User: How does a small helical protein grip exposed beta strands, where greasy side chains lie among charged ones and beside an acidic loop? My target is a bacterial ACT domain-containing protein, and the binder is a 75-residue minibinder.

Target: MSNVRQISVFVDNKPNQLAGVMKMIKECKINVRALSLADTSDFGIVRMIVNDTDKAVEKLKAASYAVTVTEVVAISIPDTPGQLSRVLDILGNRNVNLEYLYTFLGKSDRSVSFVIRVDDIENASVALNDGGIIQLTENDIAEM

Starting binder: GYERILKDRNFEEVAKPFRILVRMMKSLIRRREEADPEERRKIDQLIKEVREGIRQQFEENGIEGFEEFIEELEQ

Computed backbone of the complex, before any changes:
């Protein structure tokens, strides 16, 4: 099974740092499917899901950015009340610690997709599958 | 150990990401000491992410001693 990889780019919180990362990604013809910024006054962590992870990592590292690759879970749920809460209950009942989540940039009329970072990827994936939650693969994300 | 890695010219391109991550970790640790409980939880998550970044730098560059290094850095 193909696991979803998140790219994290660690940047000084200087003017234009985020814009610089995004400009490089655009110039490489890489599509950003999900984006989250965790920042402080001193620095930022740009988290992203892209359609071509290997290429993005290669280009970012060649430009001497601090880059990590982290395994995450991507899900698709109905865009109706209580669906996210149900996901959180499923994870909580299996003692999976949710570290953070964020949404994909695009959406359909009937569903919403999330990136979920958890402490135990395998347990989370099993729990979500047992709960009937649709999990997206890297191929699914590349086709979006 | 890590000081020698940071000063070697032959790893300048590798050293830059490492220096950024170490600087970020030190900043987070200092901020954590002054943070209230809610902010502290947020900082702890950021520390986890930076720690993983440092671990991947050790792994990708074949550098041993991550556990000892990170323990000393986070003191």
């Amino acid at each position: 099974m193909s696991n979803v990889r998140q790219i994290s780019v660690f940047v000084d919180n200087k003017p234009n740092q985020l814009a610089g990362v995004m400009k490089m990604i655009k110039e490489c013809k890489i599509n950003v499917r999900a984006l989250s910024l965790a920042d402080t006054s001193d620095f930022g962590i740009v988290r992203m899901i892209v359609n071509d992870t290997d290429k993005a990592v290669e280009k970012l590292k060649a430009a001497s950015y601090a880059v990590t690759v982290t395994e995450v879970v991507a899900i698709s749920i109905p865009d109706t009340p209580g669906q996210l809460s149900r996901v959180l209950d499923i994870l909580g009942n299996r003692n999976v610690n949710l570290e953070y989540l964020y949404t994909f940039l695009g959406k359909s009329d009937r569903s919403v997709s999330f990136v979920i970072r958890v402490d135990d990827i395998e347990n989370a994936s099993v729990a979500l599958n047992d709960g009937g939650i649709i999990q997206l693969t890297e191929n699914d994300i590349a086709e979006m | 150990g890590y000081e020698r890695i940071l000063k070697d010219r032959n790893f300048e391109e590798v050293a830059k990401p490492f220096r950024i991550l170490v600087r970020m970790m030190k900043s987070l640790i200092r901020r954590r000491e002054e943070a209230d409980p809610e902010e502290r939880r947020k900082i702890d998550q950021l520390i986890k992410e930076v720690r993983e970044g440092i671990r991947q730098q050790f792994e990708e560059n074949g550098i041993e001693g991550f556990e000892e290094f990170i323990e000393e850095l986070e003191q």

Advisor: It has to cover the nonpolar surface while giving nearby polar groups partners or access to water. Every structure and binding outcome here is computed, and none is measured. The binder's helix 2 lies across target F10, F43 and A66, while helix 3 reaches target I45, R47, T68 and Y100. Each candidate is compared with the baseline, the best design so far.

User: Binder E13 grazes target S64, P17 rests on Y65 and A66, E49 meets I45 and pairs with R47, and Q56 contacts T68 and the V69 backbone. Is the E13->Q/P17->S/E49->A/Q56->I variant a stronger binder?

Advisor: No, it's predicted to be much weaker. The salt bridge to target R47, the hydrogen bond to V69 and the Y65 contact all disappear. These losses probably outweigh a new hydrogen bond from binder Q45 to target R47.

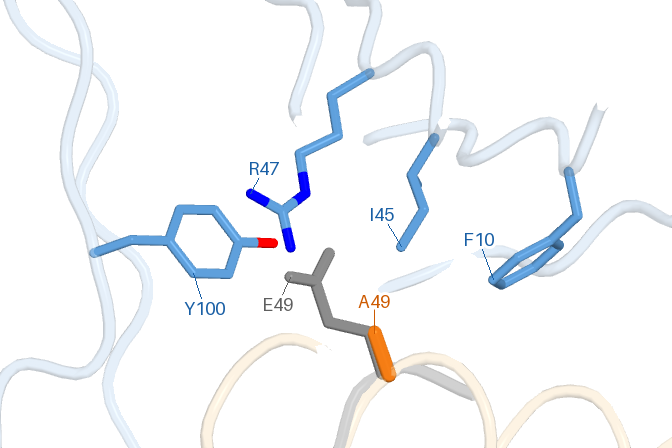
E49->A beside target F10, I45, R47 and Y100, with the old side chain gray, the new one orange and target residues blue. In every panel, a dashed line is a polar contact in that particular model; the text counts only contacts that most of the models share.

User: Binder P17 touches target Y65 and A66, L21 covers F10 and A66, M24 covers F10, V11 and F43, and R31 meets T40. Does P17->F/L21->V/M24->L/R31->K gain affinity?

Advisor: No, it sharply reduces predicted affinity. Binder F17 and K31 find new partners, but V21 loses target A66 and L24 loses V11. Shorter side chains may loosen the central packing, though no replacement is isolated.

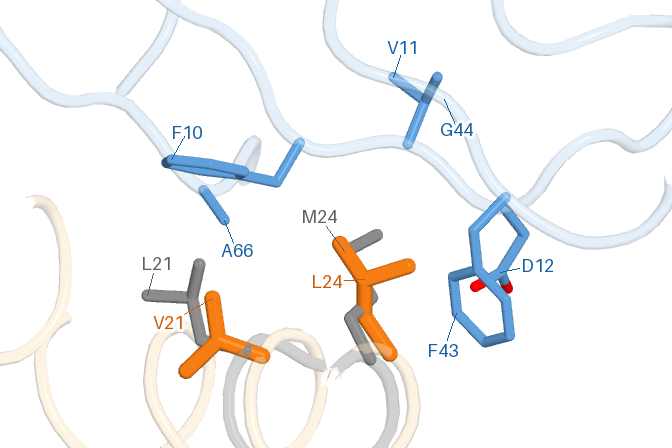
M24->L and L21->V near target F10, V11, F43 and A66.

User: Binder R23 forms a salt bridge with target D12, and P17 lies against Y65 and A66. Is P17->S/R23->F predicted to bind more strongly?

Advisor: No, it appears to bind far more weakly. Binder S17 keeps only target A66, and F23 merely brushes D42. Giving up a charge pair for a ring with little to cover is a likely cost.

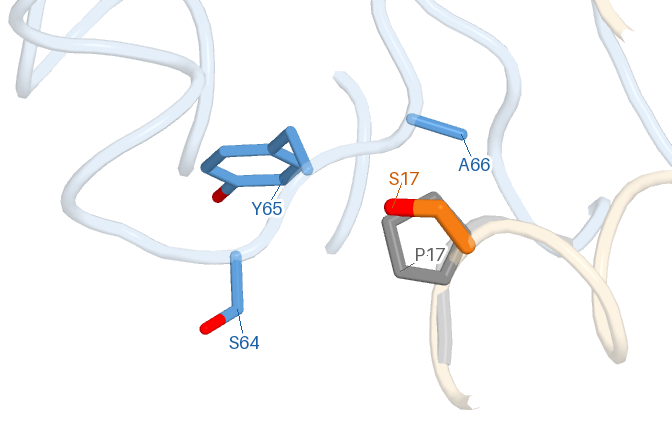
P17->S beside target S64, Y65 and A66.

User: Binder E13 only skims target S64, as L46 does A38, T40 and I45. After E13->P/L46->M, is binding more or less avid?

Advisor: More avid, the prediction suggests, and both replacements enter the baseline. Binder M46 settles against target A38, D39, T40 and I45, while binder K42 gains a hydrogen bond to the D39 backbone. Unbranched, flexible methionine probably reaches where leucine cannot. Binder P13 has no lasting contact.

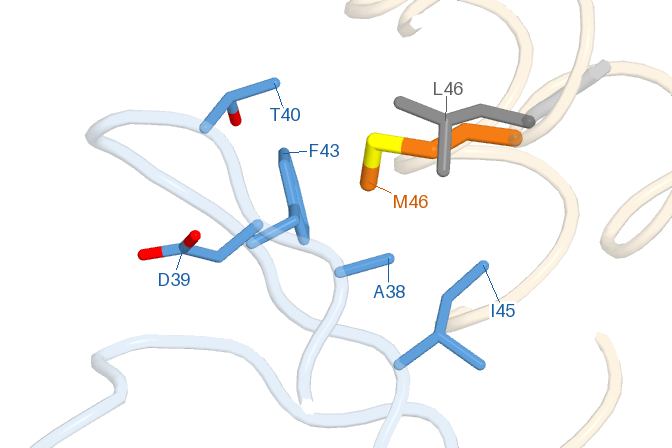
L46->M among target A38, D39, T40 and I45.

User: Binder P13 is free of the target, I20 grazes target F10, S27 touches F43, and R31 engages T40, S41 and D42. Is P13->K/I20->N/S27->P/R31->M a stronger binder?

Advisor: No, it's modelled as far weaker. Binder M31 stays beside the loop but loses the hydrogen bond to target S41 and the salt bridge to D42. Proline, lacking a backbone NH, may also disturb helix 2 this far along it.

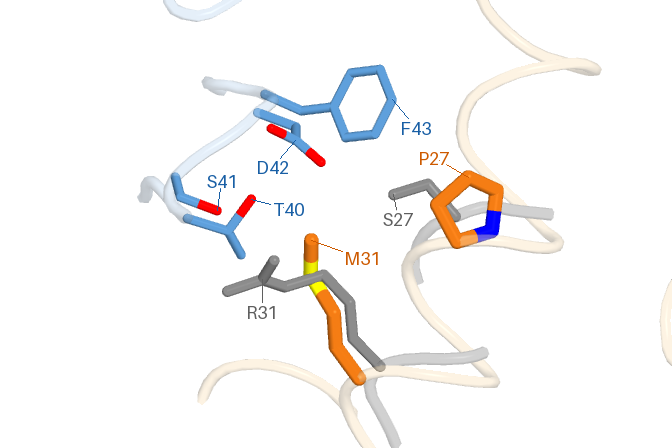
R31->M and S27->P beside target T40, S41, D42 and F43.

User: Binder L28 brushes target T40, while Q56 rests on T68 and hydrogen-bonds to the V69 backbone. Does L28->M/Q56->R improve affinity?

Advisor: No, computed affinity falls. Binder M28 reaches target F43, but R56 keeps only T68, and binder R31 leaves T40. Arginine may suit this strand less well, though the contacts don't settle the cause.

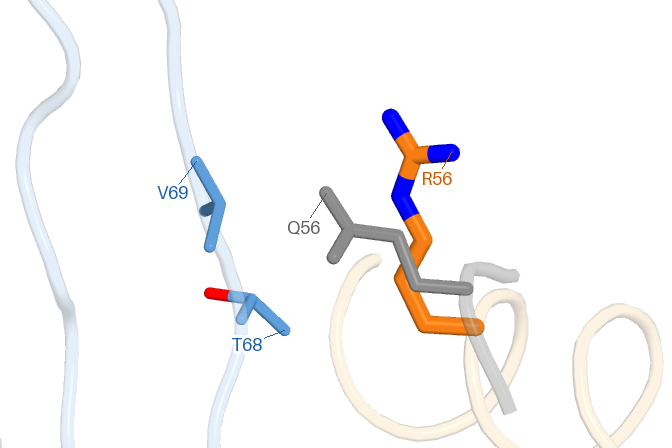
Q56->R beside target T68 and V69.

User: Binder K16 lightly touches target S64, and V50 sits against F10. Is K16->R/V50->Q predicted to bind more strongly?

Advisor: No, it appears much weaker, although binder R16 gains a hydrogen bond to the target's S64 backbone. Binder Q50 still meets F10, so the likely penalty is shielding a polar amide from water against an aromatic ring.

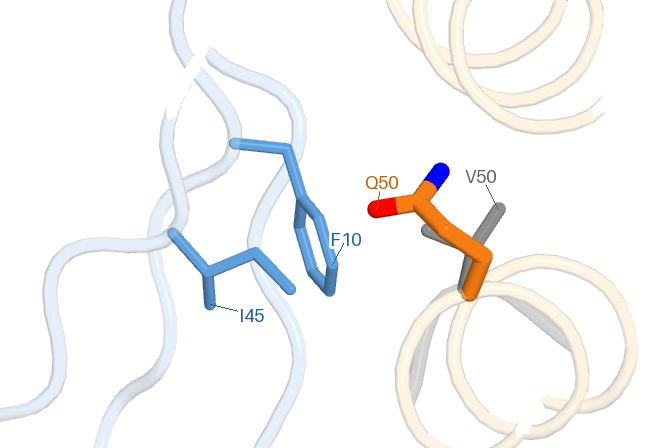
V50->Q near target F10 and I45.

User: Binder M24 covers target F10 and F43, E49 meets I45 and R47, G53 skims T68, and Q56 contacts T68 and V69. After M24->I/E49->W/G53->S/Q56->N, is binding more or less avid?

Advisor: Far less avid, by prediction. Binder W49 spreads over target I45, R47 and Y100, and S53 hydrogen-bonds to T68. However, the R47 salt bridge goes and binder R31 loses target T40 and S41, so the added bulk may shift the fit.

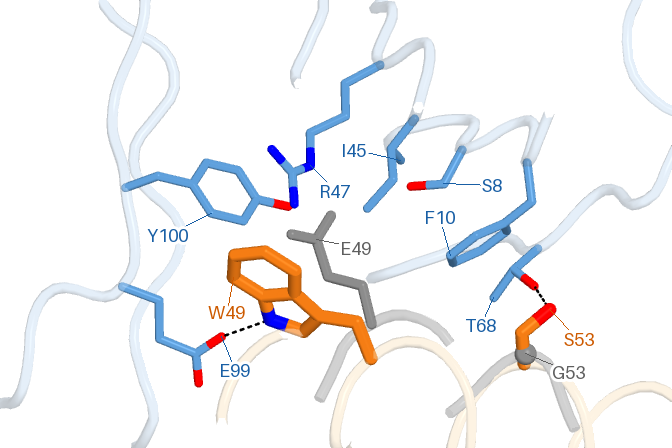
E49->W and G53->S among target F10, I45, R47, T68 and Y100.

User: Binder P13 has no steady partner, P17 touches target A66, L21 covers F10 and A66, and R23 engages D12 and F43. Is P13->D/P17->F/L21->Q/R23->Y a stronger binder?

Advisor: No, it's predicted to be far weaker. No reliable bound arrangement emerges, so contacts can't explain it. Losing both a central nonpolar side chain and a charge pair is a plausible cause.

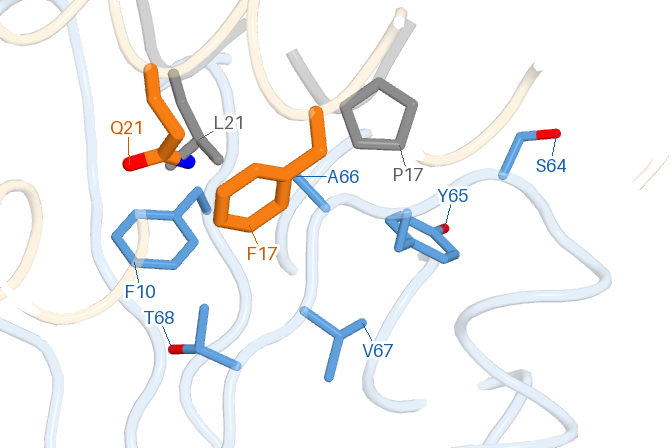
P17->F and L21->Q with target F10, Y65, A66 and T68.

User: Binder L21 covers target F10 and A66, K42 bonds to the D39 backbone, Q45 rests on Y100, and E60 pairs with K61. Does L21->A/K42->F/Q45->A/E60->R gain affinity?

Advisor: No, expected affinity drops steeply. Both alanines cover less, binder F42 finds no partner, and R60 puts a positive charge beside target K61. Lost packing and repulsion probably add together.

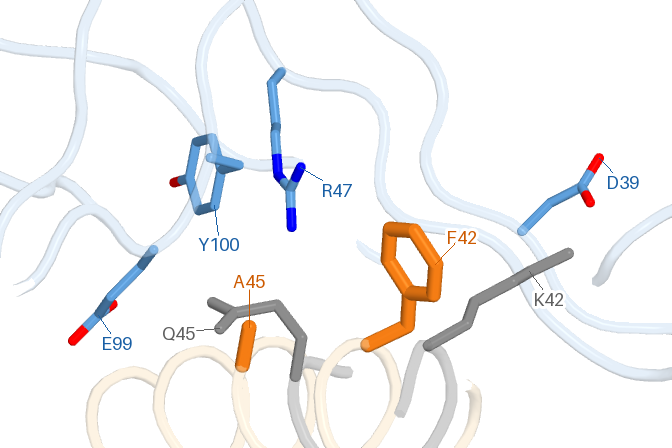
Q45->A and K42->F near target D39, R47, E99 and Y100.

User: Binder Q45 leans on target Y100, and M46 on A38, D39, T40 and I45. Is Q45->R/M46->L predicted to bind more strongly?

Advisor: No, it appears to bind more weakly. Binder R45 moves to target E99, L46 only grazes the surface, and K42 loses its bond to target D39. This reversal supports methionine's role, although again it doesn't change alone.

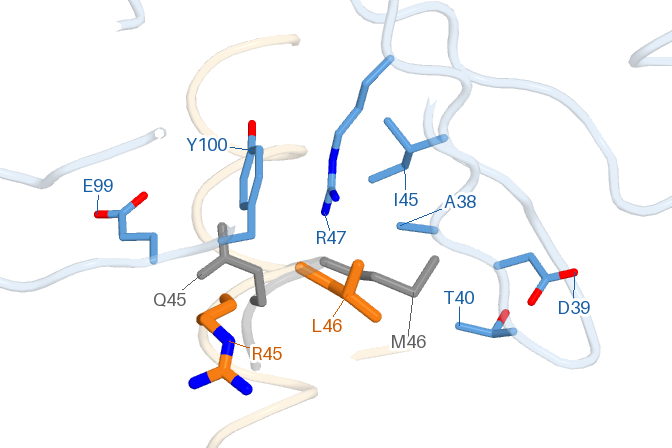
M46->L and Q45->R near target A38, D39, T40, I45, E99 and Y100.

User: Binder R23 contacts target D12 and F43, and G53 just reaches T68. After R23->H/G53->E, is binding more or less avid?

Advisor: Much less avid, it seems, and the prediction cannot place the binder with confidence. Histidine is shorter than arginine and mostly neutral, so it probably pairs poorly with target D12. Glutamate may also crowd the interface.

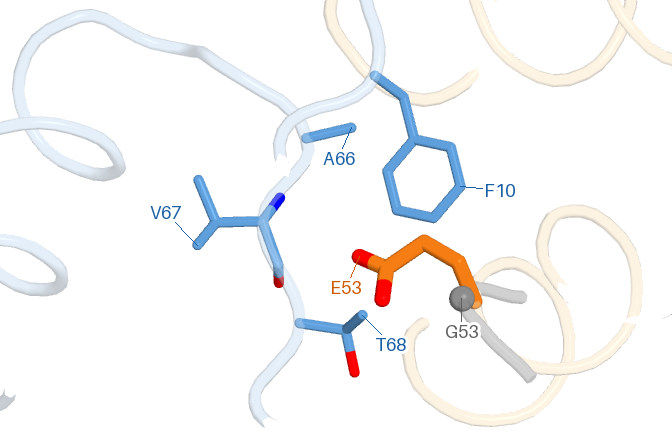
G53->E with target F10, A66, V67 and T68.

User: Binder K16 skims target S64, P17 rests on A66, V50 on F10, and G53 brushes T68. Is K16->I/P17->A/V50->T/G53->A a stronger binder?

Advisor: No, it's predicted to bind about as well, so the baseline stays. Binder I16 lies against target S64, A17 keeps A66 and A53 reaches F10, while T50 loosens from F10. Gains and losses may cancel.

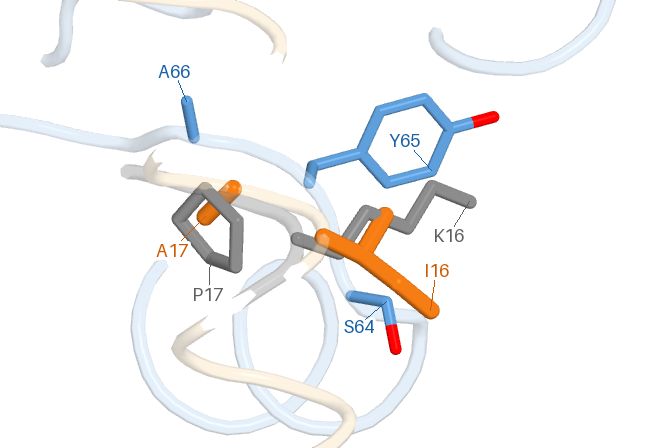
P17->A and K16->I beside target S64, Y65 and A66.

User: Binder S27 touches target F43, L28 grazes T40, R31 engages T40, S41 and D42, and K48 pairs with E99. Does S27->D/L28->P/R31->H/K48->R improve affinity?

Advisor: No, it greatly reduces modelled affinity. Binder R48 preserves its salt bridge, but D27 faces the like charge of target D42, and H31 scarcely reaches the loop. Repulsion and a proline within the helix probably both contribute.

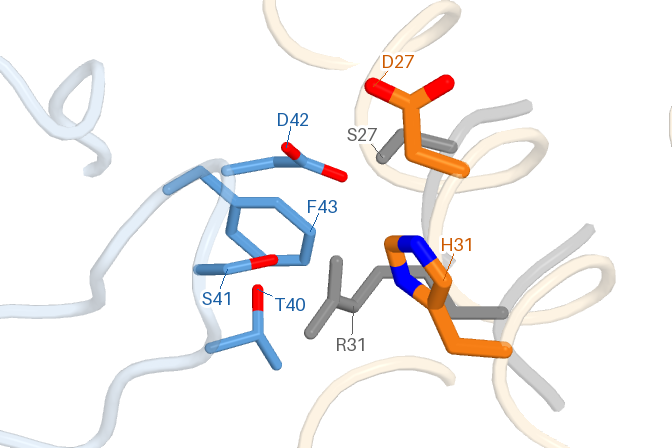
R31->H and S27->D beside target T40, S41, D42 and F43.

User: Binder P17 sits on target A66, and E52 lightly touches T68. Is P17->N/E52->D predicted to bind more strongly?

Advisor: No, it appears weaker. Both new residues keep those contacts, but binder L21 loses target A66. Polar asparagine may sit less comfortably on this small nonpolar spot, though the contacts offer only a partial explanation.

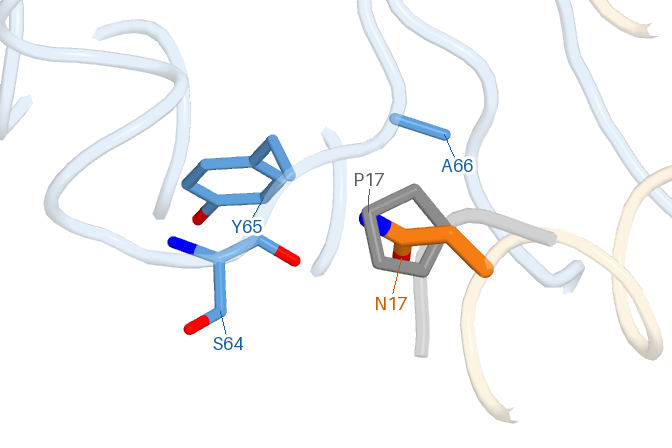
P17->N beside target S64, Y65 and A66.

User: Binder R23 engages target D12 and F43, while R31 engages T40, S41 and D42. After R23->Y/R31->D, is binding more or less avid?

Advisor: Less avid, as computed. Binder Y23 has no steady partner, and D31 brings negative charge close to target D42. Losing both salt bridges probably outweighs the new packing of binder L28 and M46 against target F43.

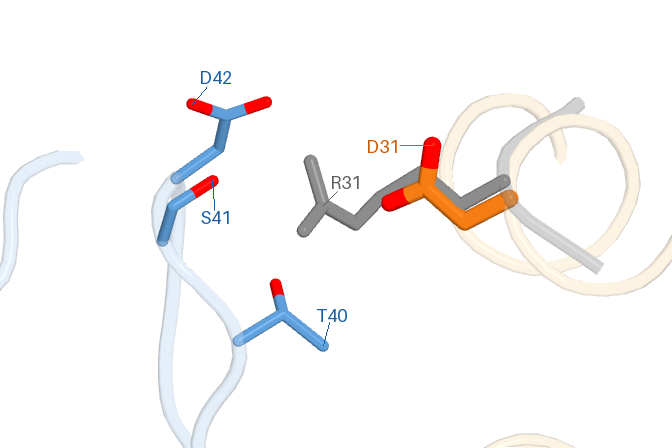
R31->D beside target T40, S41 and D42.

User: Binder L28 skims target T40, and Q56 contacts T68 and the V69 backbone. Is L28->N/Q56->N a stronger binder?

Advisor: No, it's expected to bind about as well, and the baseline is unchanged. Binder N28 remains marginal, while N56 keeps target T68 and bonds to the V67 backbone instead, perhaps an even trade. Binder R31 loses its salt bridge, which a new one between binder E52 and target R117 may offset.

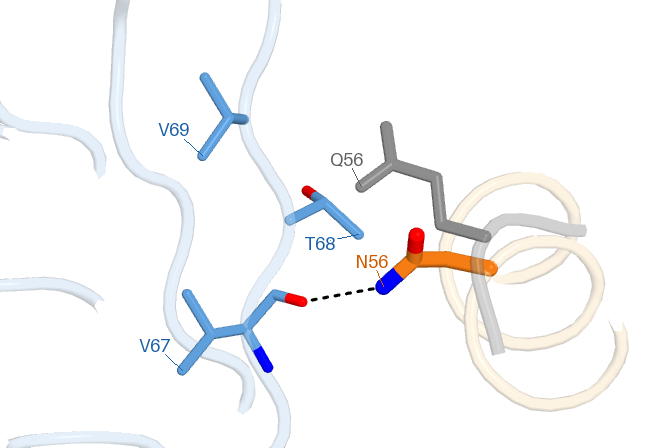
Q56->N beside target V67, T68 and V69.

User: Binder E12 and D44 make no lasting contact, I20 grazes target F10, and G53 grazes T68. Does E12->P/I20->F/D44->T/G53->A gain affinity?

Advisor: Yes, predicted affinity improves, and all four replacements join the baseline. Binder F20 spreads across target F10, V11, D12 and F43, and A53 adds a methyl group against F10. Binder P12 and T44 have no steady partners. Fuller coverage of the aromatic patch is the likely reason, though no replacement is tested alone.

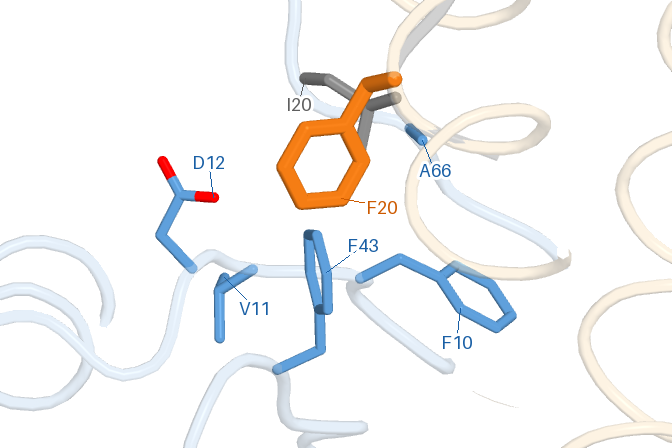
I20->F among target F10, V11, D12 and F43.

User: Binder S27 now contacts target D42 and F43, I43 meets T40, M46 covers A38, D39, T40 and I45, and V50 touches F10. Is S27->M/I43->T/M46->N/V50->M predicted to bind more strongly?

Advisor: No, it appears far weaker. Binder M27 loses the hydrogen bond to target D42, T43 disengages, and N46 hardly reaches the surface. Binder M50 gains target F43, but F20 loses F43 and M24 loses F10 and I45, suggesting that the larger side chain displaces its neighbours.

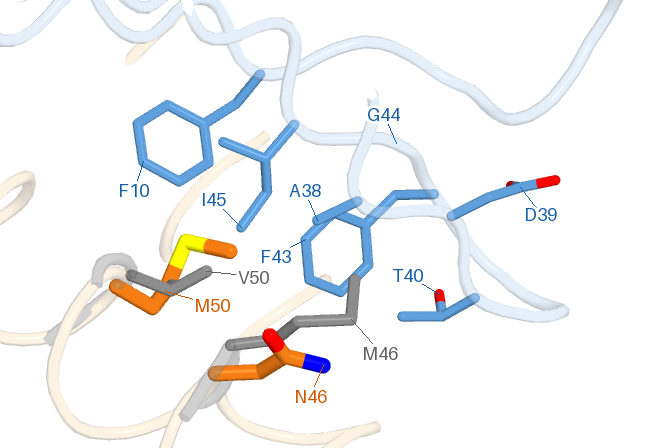
M46->N and V50->M near target F10, A38, T40, F43 and I45.

User: Which design comes out best overall?

Advisor: The one carrying E12->P/E13->P/I20->F/D44->T/L46->M/G53->A. It is predicted to bind far better than the start, with a confidently modelled interface.

Final binder: GYERILKDRNFPPVAKPFRFLVRMMKSLIRRREEADPEERRKITQMIKEVREAIRQQFEENGIEGFEEFIEELEQ

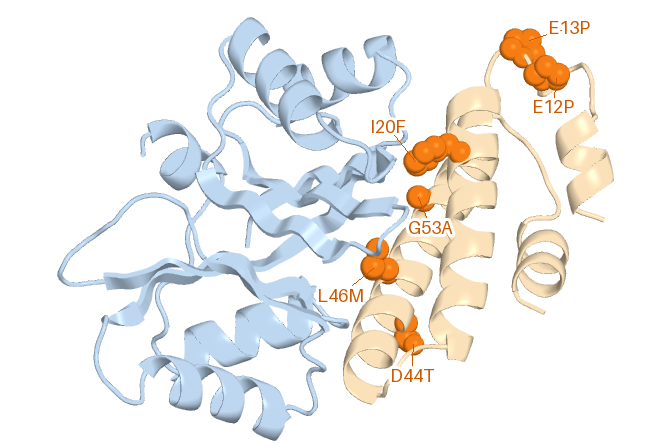
The whole final complex, with the target pale blue, the binder pale orange and side chains that differ from the start as orange spheres.

User: What does this target want from a binder?

Advisor: The predictions favor a closely fitted nonpolar centre over target F10, F43 and I45. On the binder, that means an aromatic ring at 20, leucine at 21, methionine at 24, and compact side chains such as valine at 50 and alanine at 53. A flexible methionine at 46 extends the packing to target A38, D39 and T40, while proline, or perhaps alanine, at 17 suits target A66.

Around that centre, they favor matched polar partners: binder R23 near target D12, S27 and R31 at D42, E49 at R47, and E60 at K61. Binder K42 bonds to the target's D39 backbone, and the amides at binder 45 and 56 lie against target Y100 and T68.

They generally disfavor polar amides in the centre, like charges beside target D42 or K61, prolines at binder 27 or 28, and bulk that displaces existing contacts. Because replacements come in groups, each preference is an inference from recurring patterns.